The target is a bacterial DUF952 domain-containing protein. The site is a helical surface with neighbouring loops and strands, where charged side chains lie among aromatic ones.

Target sequence: MIYHLIEKNIWKKVENEYRPESLDNEGFIHFSTEDQVDGTYQRFYINKDMYLLVIDESKLKAELKYEEADGMSFPHLYGPLNLDAVKEVQDYKYNG

Starting antibody Fv: VH: QVQLQQWGAGLLKPSETLSLTCGVYGESVRRYSSSWVRQPPGKRLEWIGEIKPDGDTKYHPSLKSRVTISLDMSKNQFSLNLTSVTAADTAVYFCARARSPYSPFFDPWGQGTLVTVSS VL: DIQMTQSPSFVSASVGDRVTITCRASQGSNYGAAWYQQKPGKAPKLVIYATNNLESGVPSRFSGSGSGTEFTLTISSLQPEDFATYYCQHFYKYTSFGQGTKLEIK

Predicted structure:
């Protein structure tokens, strides 16, 4: 499983597929492994209302690559997220 | 290679607004988060805040009410405004770039600008 | 509120010495720590990132270690160009820096 933090107001507007600005700006969507989720929240999303998307990697239509940044390996999806790959939408609660 | 060059007025009177600009050369300012850090004379580095490529900002809580960081994509620049300055705001101010899209660590840094707030 | 404590605040050492600087945080981090070298009148220069990763172009005599709330920077054989002030950086919600360690020639 891989994970994606998204602001609730943004997710509520997603209909057929998810195409964040990072697809245009960087060429891929940023995902997290389970251990990377809290760090990503601390880094980028403090004080925002977030859903946590739980993604079944086997259902992704676009190419998934694990790429290094700062000595860590991050999942990057090189194309839009097809919504049938979303296994769960969880309320994100940060405990720290 | 990426280089940051900064400019702005270095001498202010109390209550004025500090305004600094950082130019990004060798890559687009929209690749990574951009930050401002300051260093009062003889003291430790103090992180001020950052701006993401999408315009979202995060500021240190102690400065949040006085700080604005802005992004100018057309000029490939970002800026710092700090309002209502006092002598406690005297410091060398640095712009800095996140080392990578995820990193809270900084590389490269601008050369620094000494800002002095007169008594 | 992250408290960063660096020790020692000051080191007097000779060329060839092994020097160790410690940084302690009041809270753990998912990102580890970074170390910066700063010479008078210059911007900080990143030496170590994410606890133990050597930045490109930094000599291999520099190394970092640690976990949780305690991190170290080690210079295995001090060179003349290494005399500077060293700052640790920690990230937990916000960035915090240590107070610095001034490394001077004996």
């Amino acid at each position: 499983m891989i994970y994606h933090l998204i602001e609730k107001n943004i997710w509520k507007k997603v209909e057929n597929e998810y195409r964040p600005e990072s697809l245009d700006n960087e060429g891929f969507i940023h995902f997290s492994t389970e251990d990377q989720v809290d760090g990503t929240y601390q880094r980028f999303y403090i004080n925002k209302d977030m859903y946590l998307l739980v993604i079944d990697e086997s259902k992704l239509k676009a190419e998934l690559k694990y790429e290094e940044a700062d000595g860590m390996s991050f999942p990057h999806l090189y194309g839009p997220l097809n919504l049938d790959a979303v296994k769960e939408v969880q309320d994100y609660k940060y405990n720290g | 290679q990426v280089q940051l060059q900064q400019w702005g007025a270095g001498l202010l009177k109390p209550s004025e607004t500090l305004s600094l600009t950082c130019g990004v050369y060798g890559e687009s300012v929209r690749r990574y988060s951009s930050s401002w850090v300051r260093q009062p004379p003889g003291k430790r580095l103090e992180w001020i805040g950052e701006i993401k490529p999408d315009g979202d900002t995060k500021y240190h809580p102690s400065l949040k009410s006085r700080v604005t960081i802005s992004l100018d994509m057309s000029k490939n620049q970002f800026s710092l405004n700090l309002t209502s300055v006092t002598a406690a705001d005297t410091a060398v101010y640095f712009c800095a770039r996140a080392r990578s899209p995820y990193s809270p660590f900084f590389d490269p840094w601008g050369q620094g600008t000494l800002v002095t707030v007169s008594s | 509120d992250i408290q960063m404590t660096q020790s020692p605040s000051f080191v007097s050492a000779s060329v060839g010495d092994r020097v160790t600087i410690t940084c302690r945080a009041s809270q753990g981090s998912n990102y580890g720590a970074a170390w910066y070298q700063q010479k008078p009148g210059k911007a900080p220069k990143l030496v170590i990132y994410a606890t133990n990763n050597l930045e490109s172009g930094v000599p291999s005599r520099f190394s970092g270690s640690g976990s949780g709330t305690e991190f170290t920077l080690t210079i295995s054989s001090l060179q003349p160009e290494d005399f500077a002030t060293y700052y640790c950086q920690h990230f937990y919600k916000y960035t915090s820096f240590g107070q610095g360690t001034k490394l001077e020639i004996k």

Binder residues are marked HC (heavy chain) or LC (light chain) and numbered sequentially along each chain; unmarked residues are the target's. Every structure and outcome here reflects a computed view of the interface, not a laboratory measurement.

At the start, Arg43 forms a salt bridge with HC Glu50 and lies against HC Pro104, LC Tyr31 and LC Phe91. CDR-H3 engages Asp70 through HC Arg99, HC Ser100 and HC Ser103.

A variant with threonine in place of HC Ser100, tryptophan in place of HC Ser103 and glutamine in place of LC Phe91 has far lower predicted affinity than the start. Both serines had hydrogen-bonded to Asp70, and the phenylalanine had rested on Gln42 and Arg43. The variant cannot be placed reliably, so crowding near Asp70 is only a guess.

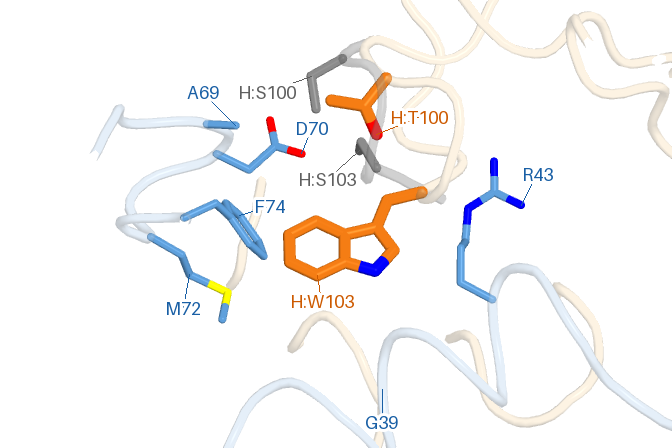
HC Trp103 and HC Thr100 are overlaid on the earlier pose near Arg43 and Asp70, with old side chains gray, new ones orange and target residues blue. The close-ups each come from a single predicted structure, whose polar contacts are dashed; the text goes by what most predictions agree on, which may be fewer bonds.

With serine in place of HC Pro101, tyrosine in place of LC Asn30 and tryptophan in place of LC Tyr31, the target is expected to be bound better. The serine hydrogen-bonds to Glu26, which proline only grazed. In CDR-L1, LC Tyr30 adds a backbone hydrogen bond to Gln42, while the tryptophan preserves contacts with Gly39 and Arg43. All three enter the parent sequence, the best design so far and the basis for each comparison.

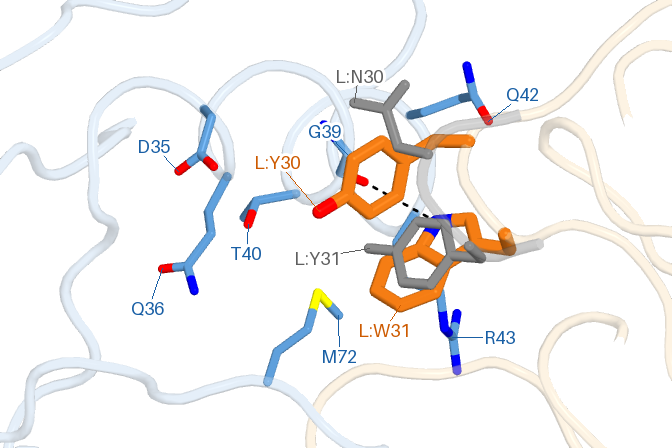
LC Trp31 and LC Tyr30 are shown with Gly39, Gln42 and Arg43.

The modelled interface with tryptophan in place of HC Lys52 and asparagine in place of HC Asp54, both in CDR-H2, is likely worse. The tryptophan covers Arg43 as well as Phe44, and the asparagine stays peripheral. Hydrogen bonds to Gln42 and the Arg43 backbone vanish elsewhere, suggesting that the large ring shifts the fit.

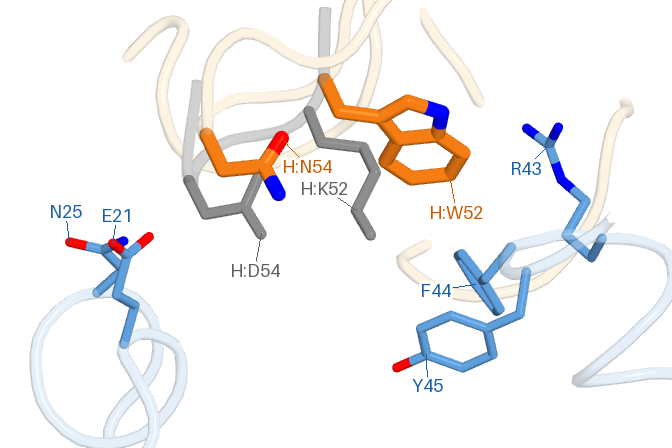
HC Trp52 and HC Asn54 appear with Glu21, Arg43 and Phe44.

Predicted binding is about the same with leucine in place of HC Lys52, glycine in place of HC Ala98 and glutamate in place of LC Asn53. Leucine lies against Phe44 as lysine did, and the other positions, in CDR-H3 and CDR-L2, make no lasting contact. HC Ser101 loses its bond to Glu26, and HC Ser103 its backbone bond to Asp70. The parent sequence stands.

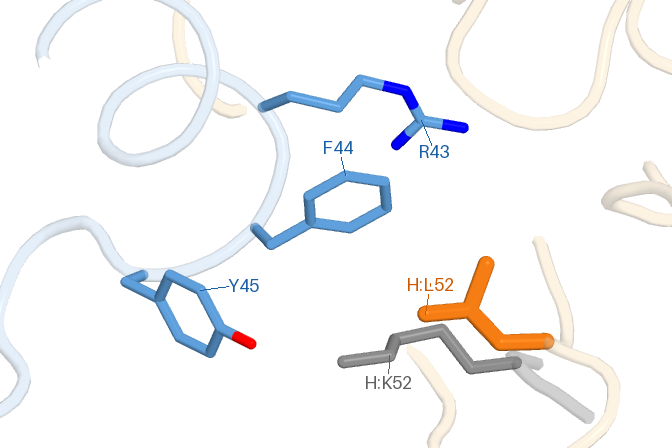
Leucine in place of HC Lys52 is drawn beside Arg43 and Phe44.

A variant with just leucine in place of HC Lys52 and glycine in place of HC Ala98 has higher predicted affinity and is carried forward. The contacts do not explain the gain, though the Glu26 bond now survives. The comparison isolates LC Glu53 as a cost, perhaps because its charge is unwelcome near Asp70.

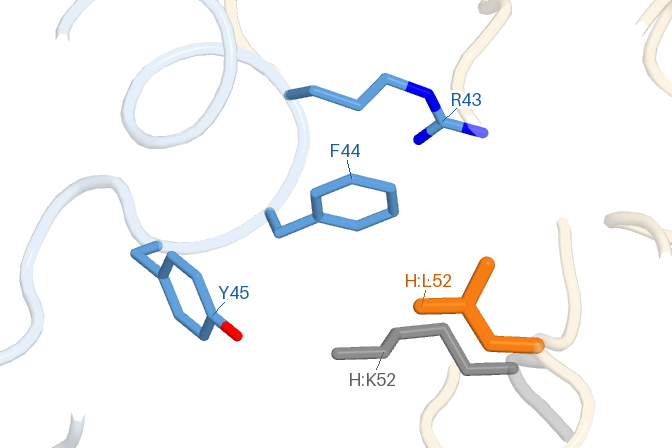
Leucine in place of HC Lys52 is shown with Arg43, Phe44 and Tyr45.

With glycine in place of HC Ser100, valine in place of HC Ser103 and asparagine in place of LC Ser29, the target is predicted to be bound far worse. The hydrogen bonds from HC Ser100 to Asp70 and LC Ser29 to Gln42 give way to glancing contacts. Small hydroxyl groups may suit these polar partners better.

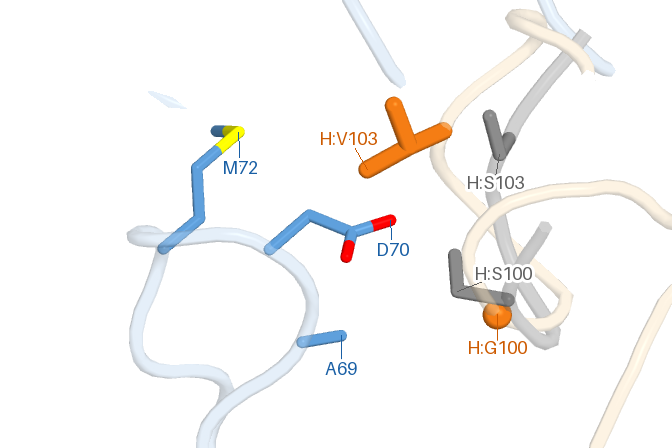
HC Val103 and HC Gly100 appear with Ala69, Asp70 and Met72.

The computed interface with lysine in place of HC Leu52 and tyrosine in place of HC Phe105 is likely better, and both substitutions are kept. Lysine retains the Phe44 contact, while the CDR-H3 tyrosine reaches Asp70, where phenylalanine had no stable contact. HC Tyr102 settles against Thr40 and Phe44, and HC Ser101 takes over its bond to His30. These gains may outweigh the lost bond between HC Ser100 and Asp70.

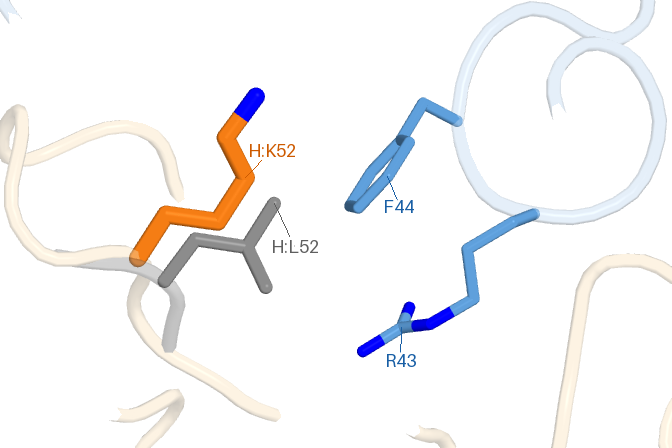
Lysine in place of HC Leu52 is drawn with Arg43 and Phe44.

Predicted binding is weaker with arginine in place of both LC Tyr30 and the framework residue LC Tyr49. The arginines form salt bridges with Asp38 and Asp70 respectively, but the packing of LC Tyr30 against Gln36 and Met72 is lost. The new ion pairs may not repay the cost of stripping water from their charges.

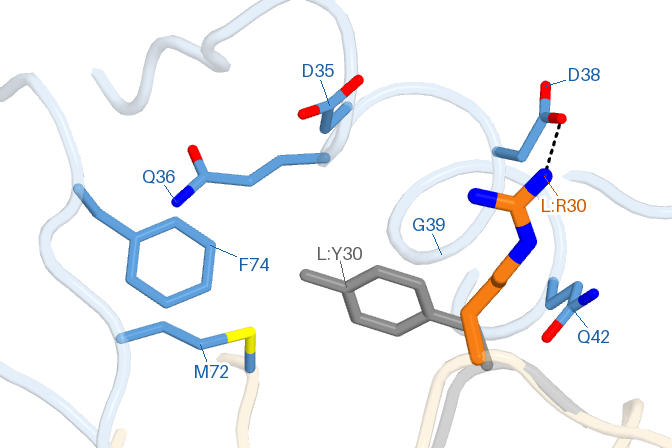
Arginine in place of LC Tyr30 appears with Gln36, Asp38, Gly39 and Gln42.

A variant with glycine in place of HC Ser33, threonine in place of HC Pro53 and alanine in place of LC Asn53 has far lower predicted affinity. The proline's packing and backbone bond with Asn25 are exchanged for a hydrogen bond to Glu26, and the other positions lose faint contacts. HC Tyr102 also leaves Thr40 and Phe44. Adding glycine and removing proline may loosen the heavy-chain loops.

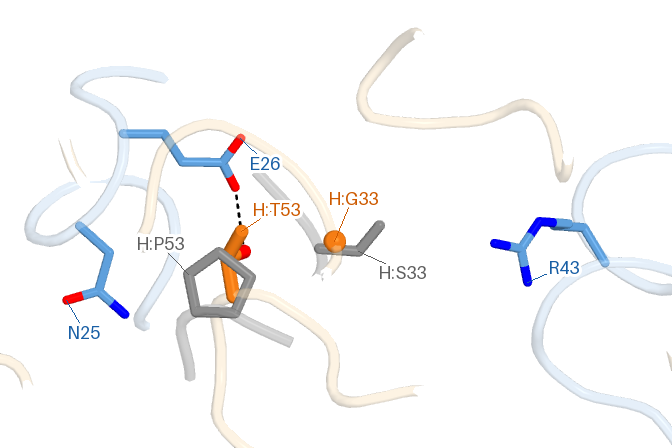
HC Thr53 and HC Gly33 are shown with Asn25, Glu26 and Arg43.

With asparagine in place of LC Ser29 and arginine in place of LC Tyr92, the target is expected to be bound less well. Asparagine again gives up the hydrogen bond to Gln42. In CDR-L3, arginine keeps the tyrosine's contact with Gln42 but not with Ile46, a hydrophobic residue that probably prefers the ring.

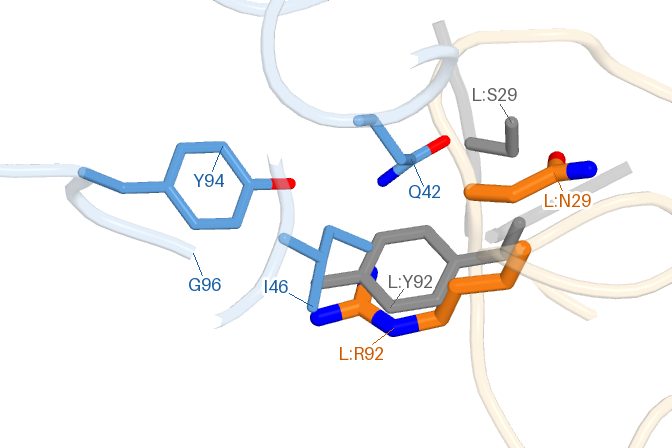
LC Arg92 and LC Asn29 are drawn with Gln42, Ile46 and Tyr94.

The modelled interface with isoleucine in place of HC Pro53 and glutamate in place of LC Tyr92 is likely worse. Isoleucine still touches Asn25 but lacks the backbone bond. Glutamate only brushes Gln42 and misses Ile46, so neither charge tried here reproduces the tyrosine's packing.

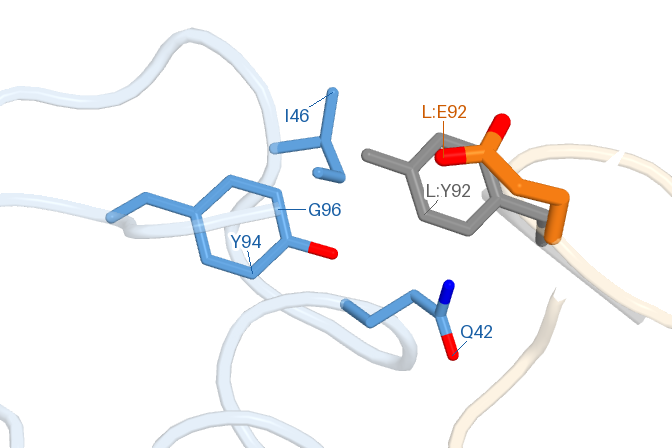
Glutamate in place of LC Tyr92 appears with Gln42, Ile46 and Tyr94.

Predicted binding is far weaker with serine in place of HC Tyr102, aspartate in place of HC Ser103 and threonine in place of LC Tyr30. No dependable pose emerges. Plausible causes are the loss of one ring from His30, Thr40 and Phe44, the loss of another from Gly39, and a negative charge facing Asp70.

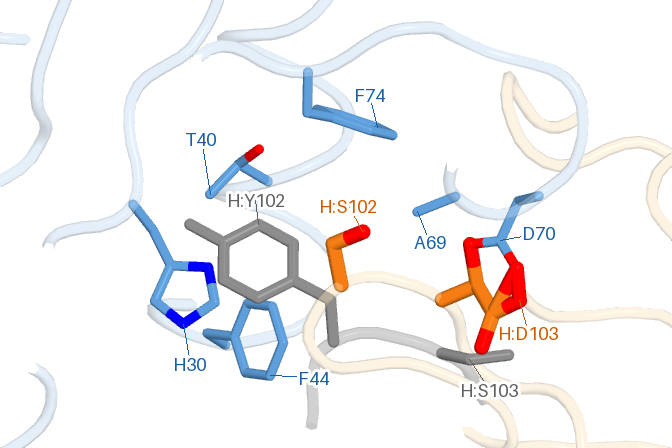
HC Ser102 and HC Asp103 are shown with His30, Thr40, Phe44 and Asp70.

A variant with proline in place of HC Ser101, phenylalanine in place of LC Trp31 and lysine in place of LC Asn53 has lower predicted affinity. Proline forfeits the hydrogen bonds to Glu26 and His30. Phenylalanine still lies against Gly39 and Arg43 but has no donor for the Gly39 backbone. The lysine's new bond to the Asp70 backbone apparently does not compensate.

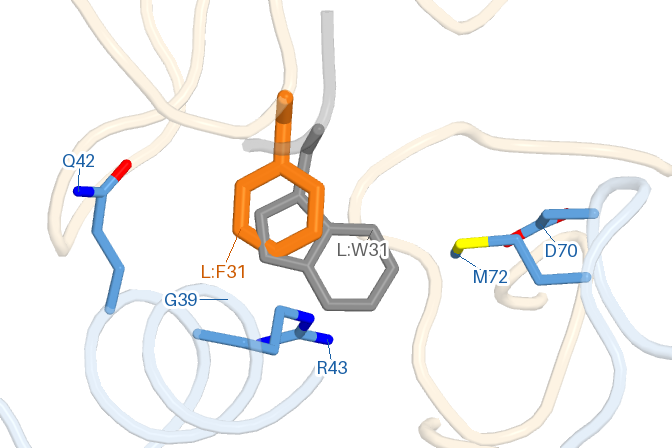
Phenylalanine in place of LC Trp31 is drawn with Gly39, Gln42 and Arg43.

With glycine in place of HC Arg31, leucine in place of HC Lys52 and phenylalanine in place of LC Tyr30, the target is predicted to be bound better, and all three are retained. The CDR-H1 glycine skims Glu26 as arginine did, and leucine stays on Phe44. Phenylalanine keeps the Gly39 and Gln42 contacts but drops Gln36 and Met72. No new contact accounts for the gain; less positive charge facing Arg43 might contribute.

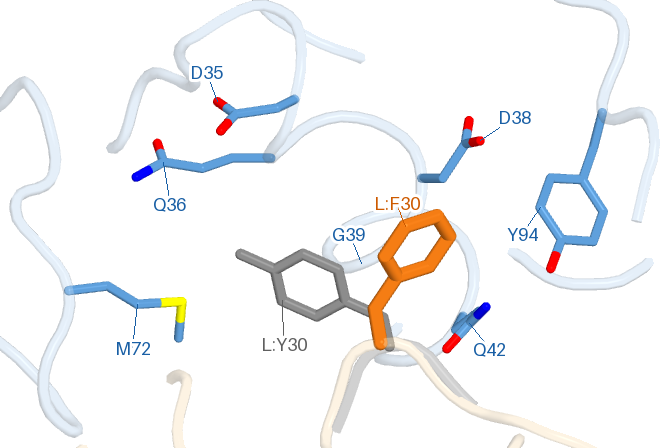
Phenylalanine in place of LC Tyr30 appears with Gln36, Gly39, Gln42 and Met72.

The computed interface with leucine in place of HC Ser103, asparagine in place of HC Tyr105 and arginine in place of LC Ser29 is likely far worse. Leucine touches Asp70 but loses the serine's bonds to it and to Arg43, while asparagine falls out of contact. Arginine trades Gln42 for the Asn95 backbone. A nonpolar group probably serves the Asp70 carboxylate poorly.

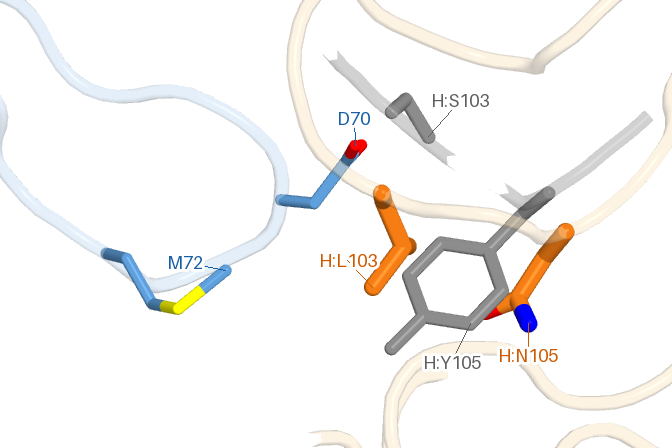
HC Leu103 and HC Asn105 are shown with Asp70 and Met72.

The best design overall carries HC Gly31, HC Leu52, HC Gly98, HC Ser101, HC Tyr105, LC Phe30 and LC Trp31, and is predicted to bind far better than the start.

Its sequence: VH: QVQLQQWGAGLLKPSETLSLTCGVYGESVRGYSSSWVRQPPGKRLEWIGEILPDGDTKYHPSLKSRVTISLDMSKNQFSLNLTSVTAADTAVYFCARGRSSYSPYFDPWGQGTLVTVSS VL: DIQMTQSPSFVSASVGDRVTITCRASQGSFWGAAWYQQKPGKAPKLVIYATNNLESGVPSRFSGSGSGTEFTLTISSLQPEDFATYYCQHFYKYTSFGQGTKLEIK

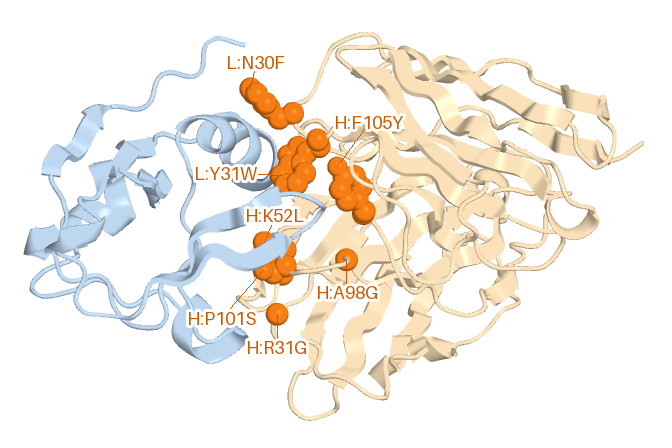
The whole complex shows the target in pale blue and the binder in pale orange, with side chains that differ from the start as orange spheres.

The predictions favor a binder that surrounds Arg43 and Asp70, though grouped substitutions leave most individual contributions uncertain. Arg43 takes the acidic HC Glu50 and packing from HC Pro104, LC Trp31 and LC Phe91. Asp70 takes the basic HC Arg99, the small hydroxyl of HC Ser103, and the rings of HC Tyr105 and LC Tyr49.

Around them, the models favor aromatics at HC 102 against His30 and Phe44, at LC 30 and LC 31 against Gly39, and at LC 92 against Ile46. Serines at HC 101 and LC 29 bond to Glu26 and Gln42, proline at HC 53 meets Asn25, and either leucine or lysine at HC 52 covers Phe44.

The predictions argue against replacing HC Ser103, since every variant that does so fares far worse, albeit always alongside other substitutions. They also discourage glutamate at LC 53 and trading interface tyrosines for charged residues, even where a salt bridge results.